# Tuning a minibinder against a DUF427 protein

The target was a DUF427 domain-containing protein from Actinomycetes.

Target sequence: MSEGHRITVEPSSARVRVVHGELLLAESERALVLEETGCPPRYYIPAEDVRLDLLTPSDTHTVCPFKGTASYWSLPDAPDLAWAYPEPYDAVAAIKGHLCFYETDVS

Starting binder: GFEEALREFEEEARGYSFEELLREFERFARENFDEMVEVLRKAFAKVAGENFENFDEDIWIMAGLIYLAEETGDKELLRKLRRLLQ

This is the structural model for those sequences.
């Protein structure tokens, strides 16, 4: 029997850092780790731990059937490198107010 | 029913590029839409059931693609779909 599509969201005490070139874009010990069927773990970082002042909001939006509509942020040389779900579905409600990056250093 | 049609689709889709797969699956899904939705409602009830009323047709089709990849165990397809979904 197939287990179906599953998503879990849990707090993580791991230190996460997001560095792009010489820019430290985010650092936190309060990330949420989202685990989803067929996906590697994704770390959702509280917005207050992200240098949003260095990022530019994007016009890109994508829809996940299970999490909702993602909004994106860019750097001039890294379009759409970060995303967030401003109105996440109930199953992942905890990621509201968090951003995720494609490349995250976890220690 | 839908499961049999999906199996036939998967067999025909072997060798498709990713872009071709997306286009042809969209056509397939629109042609089999009501049956697909019935199957997906059962398959994804736990993770998305309370939000099905908000799904438009394109969201249902994407959910159908995820269902295809998971039922066939196609990890490469899942990986490519993740580039479109965060």
């Amino acid at each position: 029997m197939s287990e179906g599509h599953r998503i879990t969201v849990e707090p993580s005490s791991a230190r996460v850092r997001v560095v792009h070139g010489e820019l430290l874009l985010a650092e936190s010990e309060r990330a949420l780790v989202l685990e989803e069927t067929g996906c590697p773990p994704r770390y959702y970082i509280p917005a207050e731990d992200v240098r949003l002042d260095l990022l530019t909001p994007s016009d890109t939006h994508t829809v996940c059937p299970f999490k909702g509509t993602a909004s994106y942020w860019s750097l001039p040389d890294a379009p759409d490198l970060a995303w967030a779900y401003p109105e996440p579905y109930d199953a992942v409600a905890a990621i509201k107010g968090h951003l995720c990056f494609y490349e995250t250093d976890v220690s | 029913g839908f499961e049999e049609a999906l199996r036939e689709f998967e067999e025909e889709a072997r060798g498709y590029s990713f872009e071709e797969l997306l286009r042809e699956f969209e056509r397939f899904a629109r042609e089999n839409f009501d049956e697909m939705v019935e199957v997906l409602r059962k398959a994804f009830a736990k993770v998305a059931g309370e939000n099905f009323e908000n799904f438009d047709e394109d969201i249902w089709i994407m959910a159908g693609l995820i269902y295809l990849a998971e039922e066939t165990g196609d990890k490469e397809l899942l990986r490519k779909l993740r580039r479109l979904l965060q």

Every structure and change in binding described here was predicted by computation, not measured.

## 1. R82->A and Q86->A

The binder's R82, in helix 4, rested against target C39. Its terminal Q86 lay against target Y72, W83 and Y102, hydrogen-bonding to Y102 and, through its backbone, to K67 and Y85.

Swapping both for alanine was predicted to strengthen binding, and this became the working design. A82 still touched C39, while A86 kept only Y72 and W83. Binder R83 gained packing and a backbone hydrogen bond with target Y102, and binder L85 a backbone bond to target Y85. Smaller side chains may have let the helix end settle, though this step could not separate the swaps.

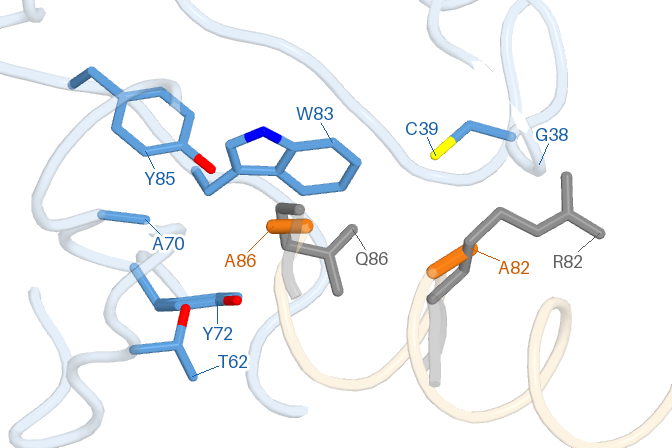
R82->A and Q86->A near target C39, Y72 and W83, with old side chains gray, new ones orange and target residues blue. In every panel, a dashed line is a polar contact in that particular model; some don't hold up in repeat predictions, and the text doesn't count them.

## 2. A86->G

Binder A86 touched target Y72 and W83. With glycine there, predicted affinity rose, and the swap joined the working design.

G86 gave up those ring contacts but recovered backbone hydrogen bonds to target K67 and Y85, while binder L85 added one to target T62. Glycine's flexibility probably helped the chain end reach these partners.

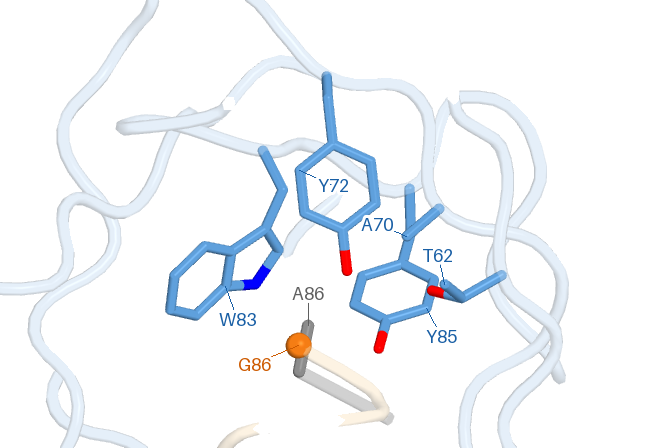
A86->G beside target T62, Y72, W83 and Y85.

## 3. I59->M

In binder helix 3, I59 sat against target V63 and P65. Methionine was predicted to weaken binding greatly and was not kept.

M59 held V63 and reached target Y89 but lost P65. Both residues are hydrophobic, so isoleucine's compact, branched shape probably mattered.

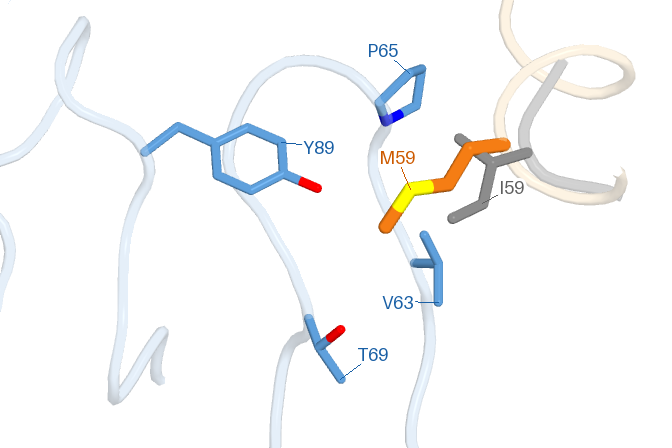
I59->M among target V63, P65 and Y89.

## 4. I66->H

Binder I66, also in helix 3, covered target P65 and F66. With histidine, predicted affinity fell steeply, so isoleucine stayed.

The variant could not be placed reliably on the target. A polar ring likely suited this hydrophobic patch poorly, since burying its nitrogens without hydrogen-bond partners is costly.

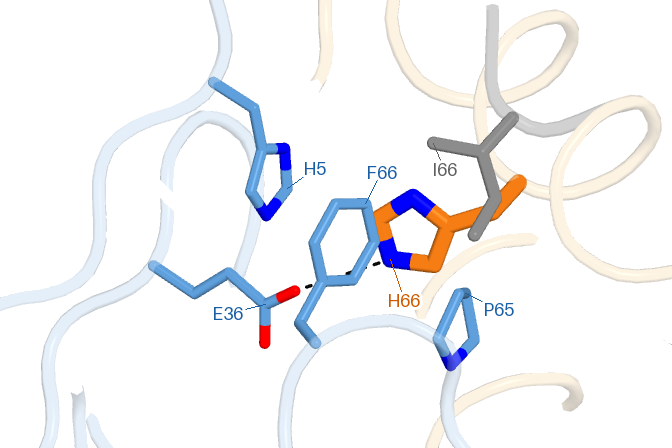
I66->H with target H5, P65 and F66.

## 5. N51->F and E70->Q

N51, in binder helix 2, touched target Y89. E70, in helix 3, lay against target H5 and T37 and hydrogen-bonded to H5. The paired swaps were predicted to destabilize the complex severely and were dropped.

No dependable bound arrangement emerged. Added bulk at 51, lost charge at 70, or both could have been responsible.

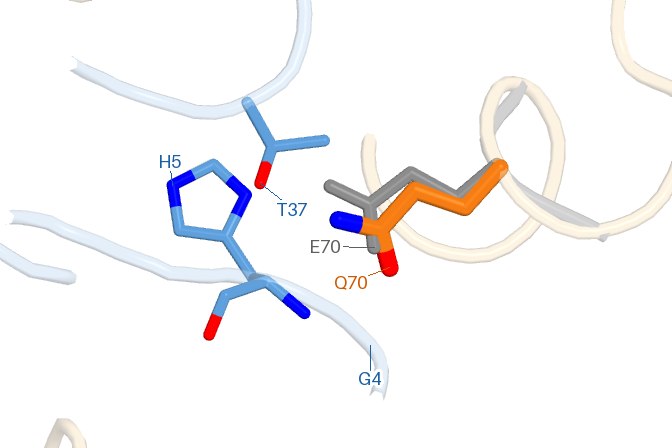
E70->Q near target H5 and T37, with the variant overlaid on the working design's pose.

## 6. E70->D

This swap shortened the binder's acidic contact with target H5 and T37 by one carbon. It was predicted to diminish binding, and glutamate remained.

D70 kept its packing and hydrogen bond with H5 but lost T37, and binder V47 lost target I7. The charge was preserved, so shorter reach was the likely cost.

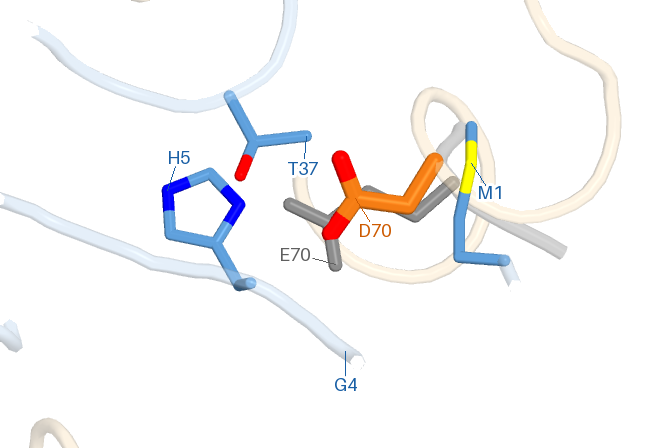
E70->D beside target G4, H5 and T37.

## 7. E70->K and G86->D

Binder E70 hydrogen-bonded to target H5, and the G86 backbone to target K67 and Y85. Predicted affinity fell sharply with the two swaps, and neither was retained.

The binder's placement became uncertain. Reversing the charge beside H5 or crowding the chain end might each have hurt.

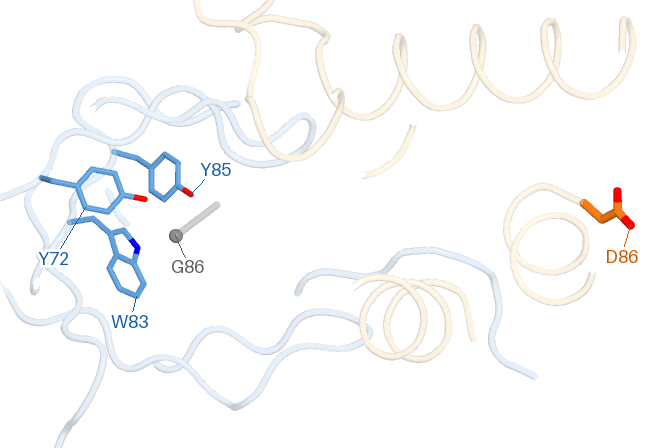
G86->D near target Y72, W83 and Y85, with the variant superimposed on the working design's pose.

## 8. N51->T and I66->S

Binder N51 met target Y89, while I66 contacted target P65 and F66. Together, the swaps were predicted to weaken binding substantially, leaving the working design unchanged.

There was no trustworthy model of the new contacts. Small, polar serine may have left the hydrophobic patch uncovered, consistent with step 4, but threonine could also have contributed.

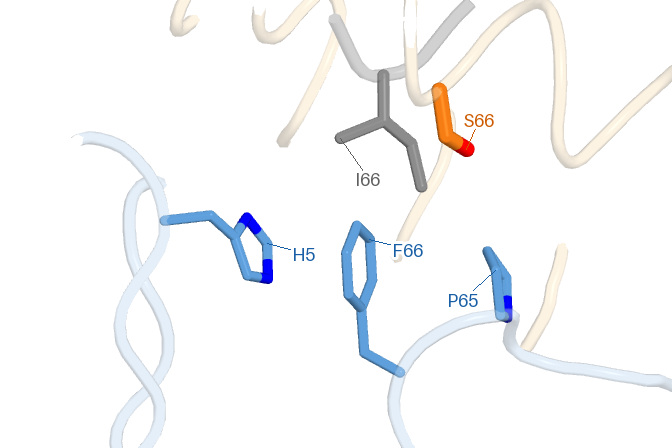
I66->S facing target H5, P65 and F66.

## 9. F44->L

From binder helix 2, F44 pressed against target H5 and F66. Leucine was predicted to destabilize the complex greatly and was discarded.

The variant found no convincing position on the target. Leucine is hydrophobic too, which suggested that these two target rings favored phenylalanine's larger, flat surface.

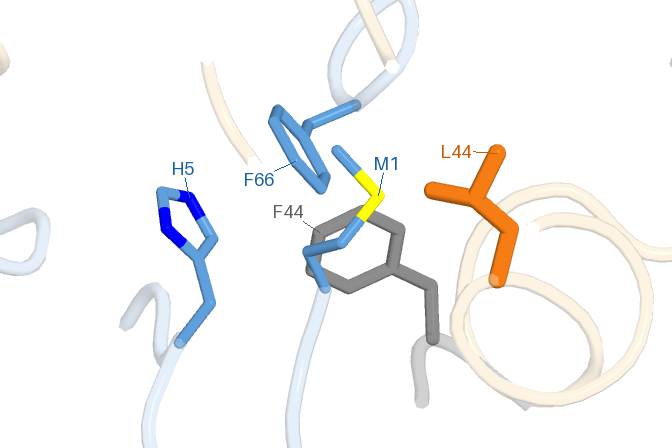
F44->L next to target H5 and F66.

## 10. G86->Q

This step restored the binder's original terminal residue where glycine had bonded to target K67 and Y85. A large fall in predicted affinity followed, so G86 stayed.

Q86 kept both backbone bonds and regained its contacts with target Y72, W83 and Y102. However, binder R83 lost its hold on Y102, and binder M62 lost target P65. Glutamine seemed to make its own contacts at the expense of more useful ones.

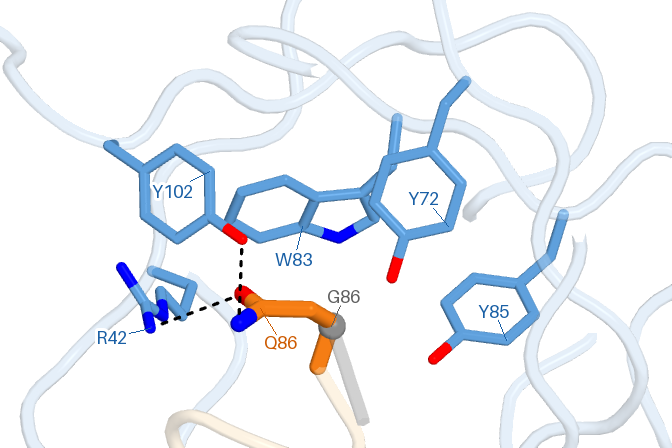
G86->Q among target Y72, W83, Y85 and Y102.

## 11. A63->L

Binder A63, in helix 3, nestled against target P65. Leucine was predicted to diminish binding markedly and was not adopted.

L63 touched both P65 and F66, and the binder's tail gained backbone bonds to target K67 and Y44. Yet binder I66 lost P65, and R83 and L85 lost their bonds to target Y102 and T62, respectively. The extra bulk probably shifted how the binder sat.

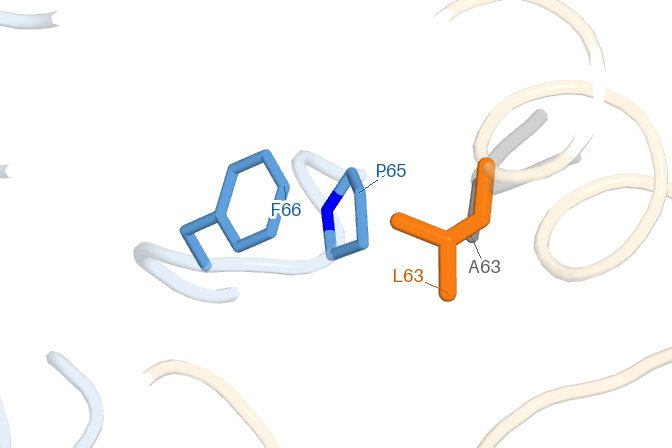
A63->L against target P65 and F66.

## 12. R79->G and A82->G

In binder helix 4, R79 grazed target G38 and A82 rested on target C39. With two glycines, predicted affinity fell far below that of the working design, which was retained.

G79 still skimmed G38, G82 only brushed target C39 and R42, and binder L85 lost its bond to target T62. Lost packing and a floppier helix were both plausible causes, with neither swap isolated.

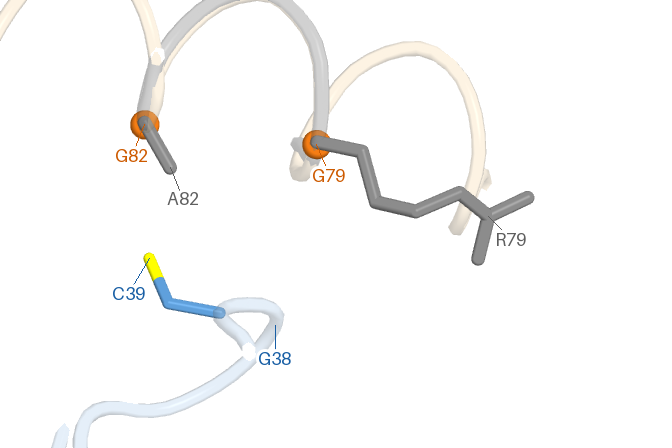
R79->G and A82->G opposite target G38 and C39.

## 13. E70->Y

Tyrosine replaced the binder glutamate that contacted target H5 and T37. The swap was predicted to weaken binding severely and was set aside.

Y70 preserved those contacts and added a hydrogen bond to the T37 backbone, so the contacts did not explain the result. Losing the negative charge may have mattered more.

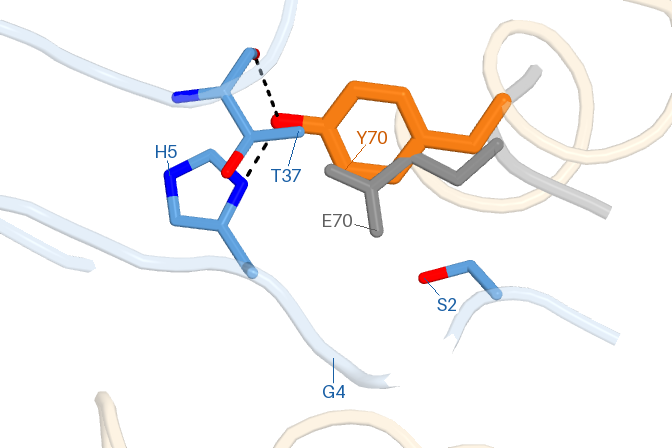
E70->Y alongside target G4, H5 and T37.

## 14. E70->Q

Here binder E70, the partner of target H5 and T37, became a neutral residue of similar size. Predicted affinity fell heavily, and E70 was kept.

Q70 still hydrogen-bonded to H5 but no longer nestled against either residue. Aspartate had cost less than glutamine or tyrosine, pointing to a preference for negative charge. This swap alone might also have accounted for step 5.

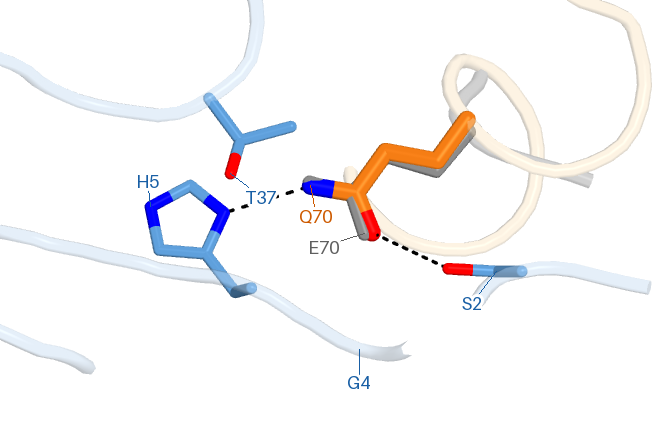
E70->Q by target G4, H5 and T37.

## 15. A82->R

Binder A82, touching target C39, reverted to arginine. This was predicted to destabilize the complex considerably, so alanine remained.

R82 kept C39 and formed a salt bridge with target E36, but also approached the positively charged target K67. Repulsion, or the cost of confining a long charged side chain, may have outweighed the bridge.

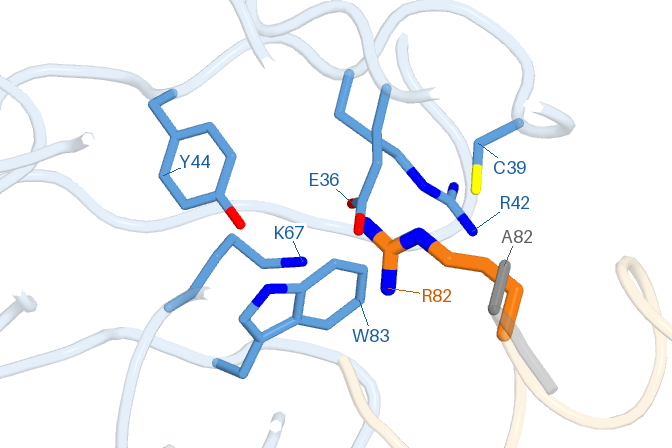
A82->R amid target E36, C39 and K67.

## 16. I59->D

Aspartate took the place of binder I59 against target V63 and P65. It was predicted to diminish binding drastically and was dropped.

D59 made only glancing contact with target V63, P65 and Y89. A short, charged group likely could not cover this nonpolar surface. As with methionine, close contact with P65 disappeared.

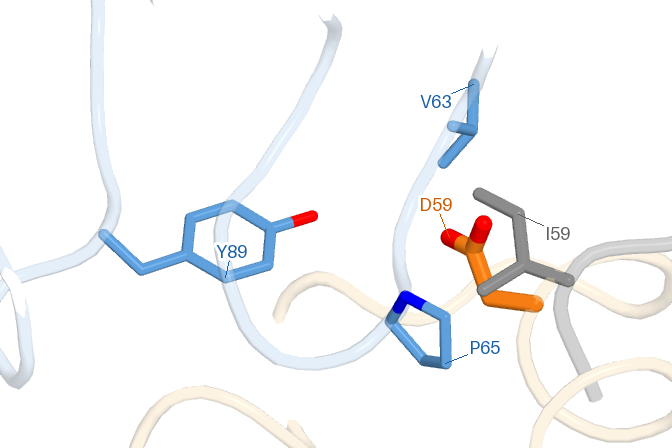
I59->D near target V63, P65 and Y89.

## 17. N51->D and G86->Q

Binder N51 leaned on target Y89, and G86 bonded to target K67 and Y85. The pair of swaps was predicted to weaken binding and was not carried forward.

D51 kept Y89 and added packing on target D90 and a hydrogen bond to its backbone, despite their like charges. Binder N54 also reached Y89. Q86 regained its original contacts, while binder R83 and L85 lost their bonds to target Y102 and T62. The setback was milder than with G86->Q alone, hinting that D51 partly compensated, though it was never tested by itself.

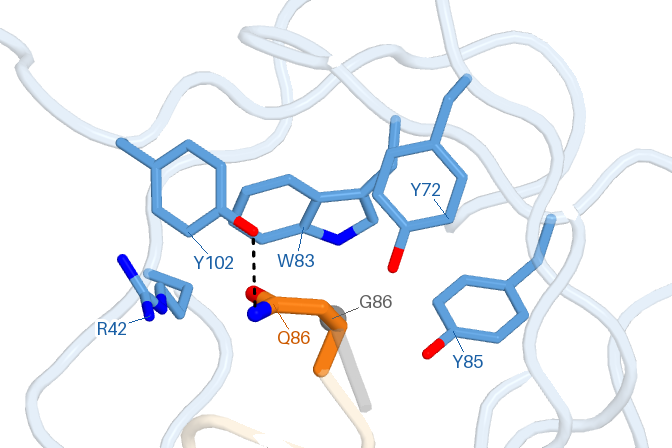
G86->Q with target Y72, W83, Y85 and Y102.

## What the predictions favored

The best design came from step 2 and carried R82->A and Q86->G, which together were predicted to boost binding greatly over the start.

Final binder: GFEEALREFEEEARGYSFEELLREFERFARENFDEMVEVLRKAFAKVAGENFENFDEDIWIMAGLIYLAEETGDKELLRKLARLLG

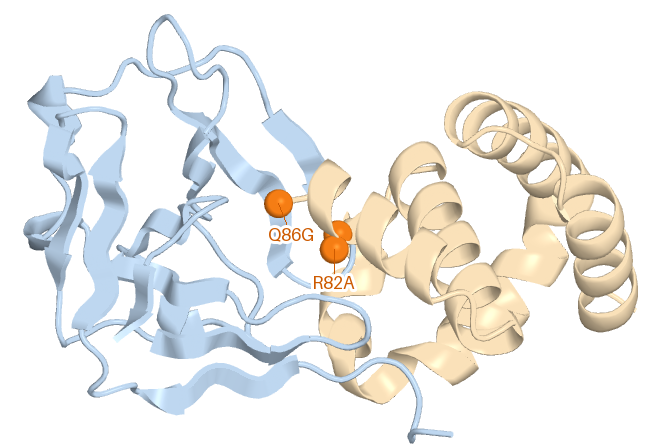
The final complex, with the target pale blue, the binder pale orange and the changed residues, A82 and G86, as orange spheres.

The predictions favored a closely fitted hydrophobic cover over target P65 and F66: aromatic F44, branched I59 and I66, and small A63 on the binder. Binder V47, A48, F55 and M62 completed that surface but were never varied. Beside target H5 and T37, binder position 70 did best with glutamate, apparently for both charge and reach. The preference at binder position 51 remained unresolved.

Near the binder's end, the predictions favored alanine at 82 against target C39 and glycine at 86, with the binder's backbone hydrogen-bonding to target T62, K67, Y85 and Y102. They argued against polar or reshaped side chains over the hydrophobic patch, neutral residues at 70, paired glycines within helix 4, arginine at 82 and glutamine at 86, even when a swap added contacts of its own.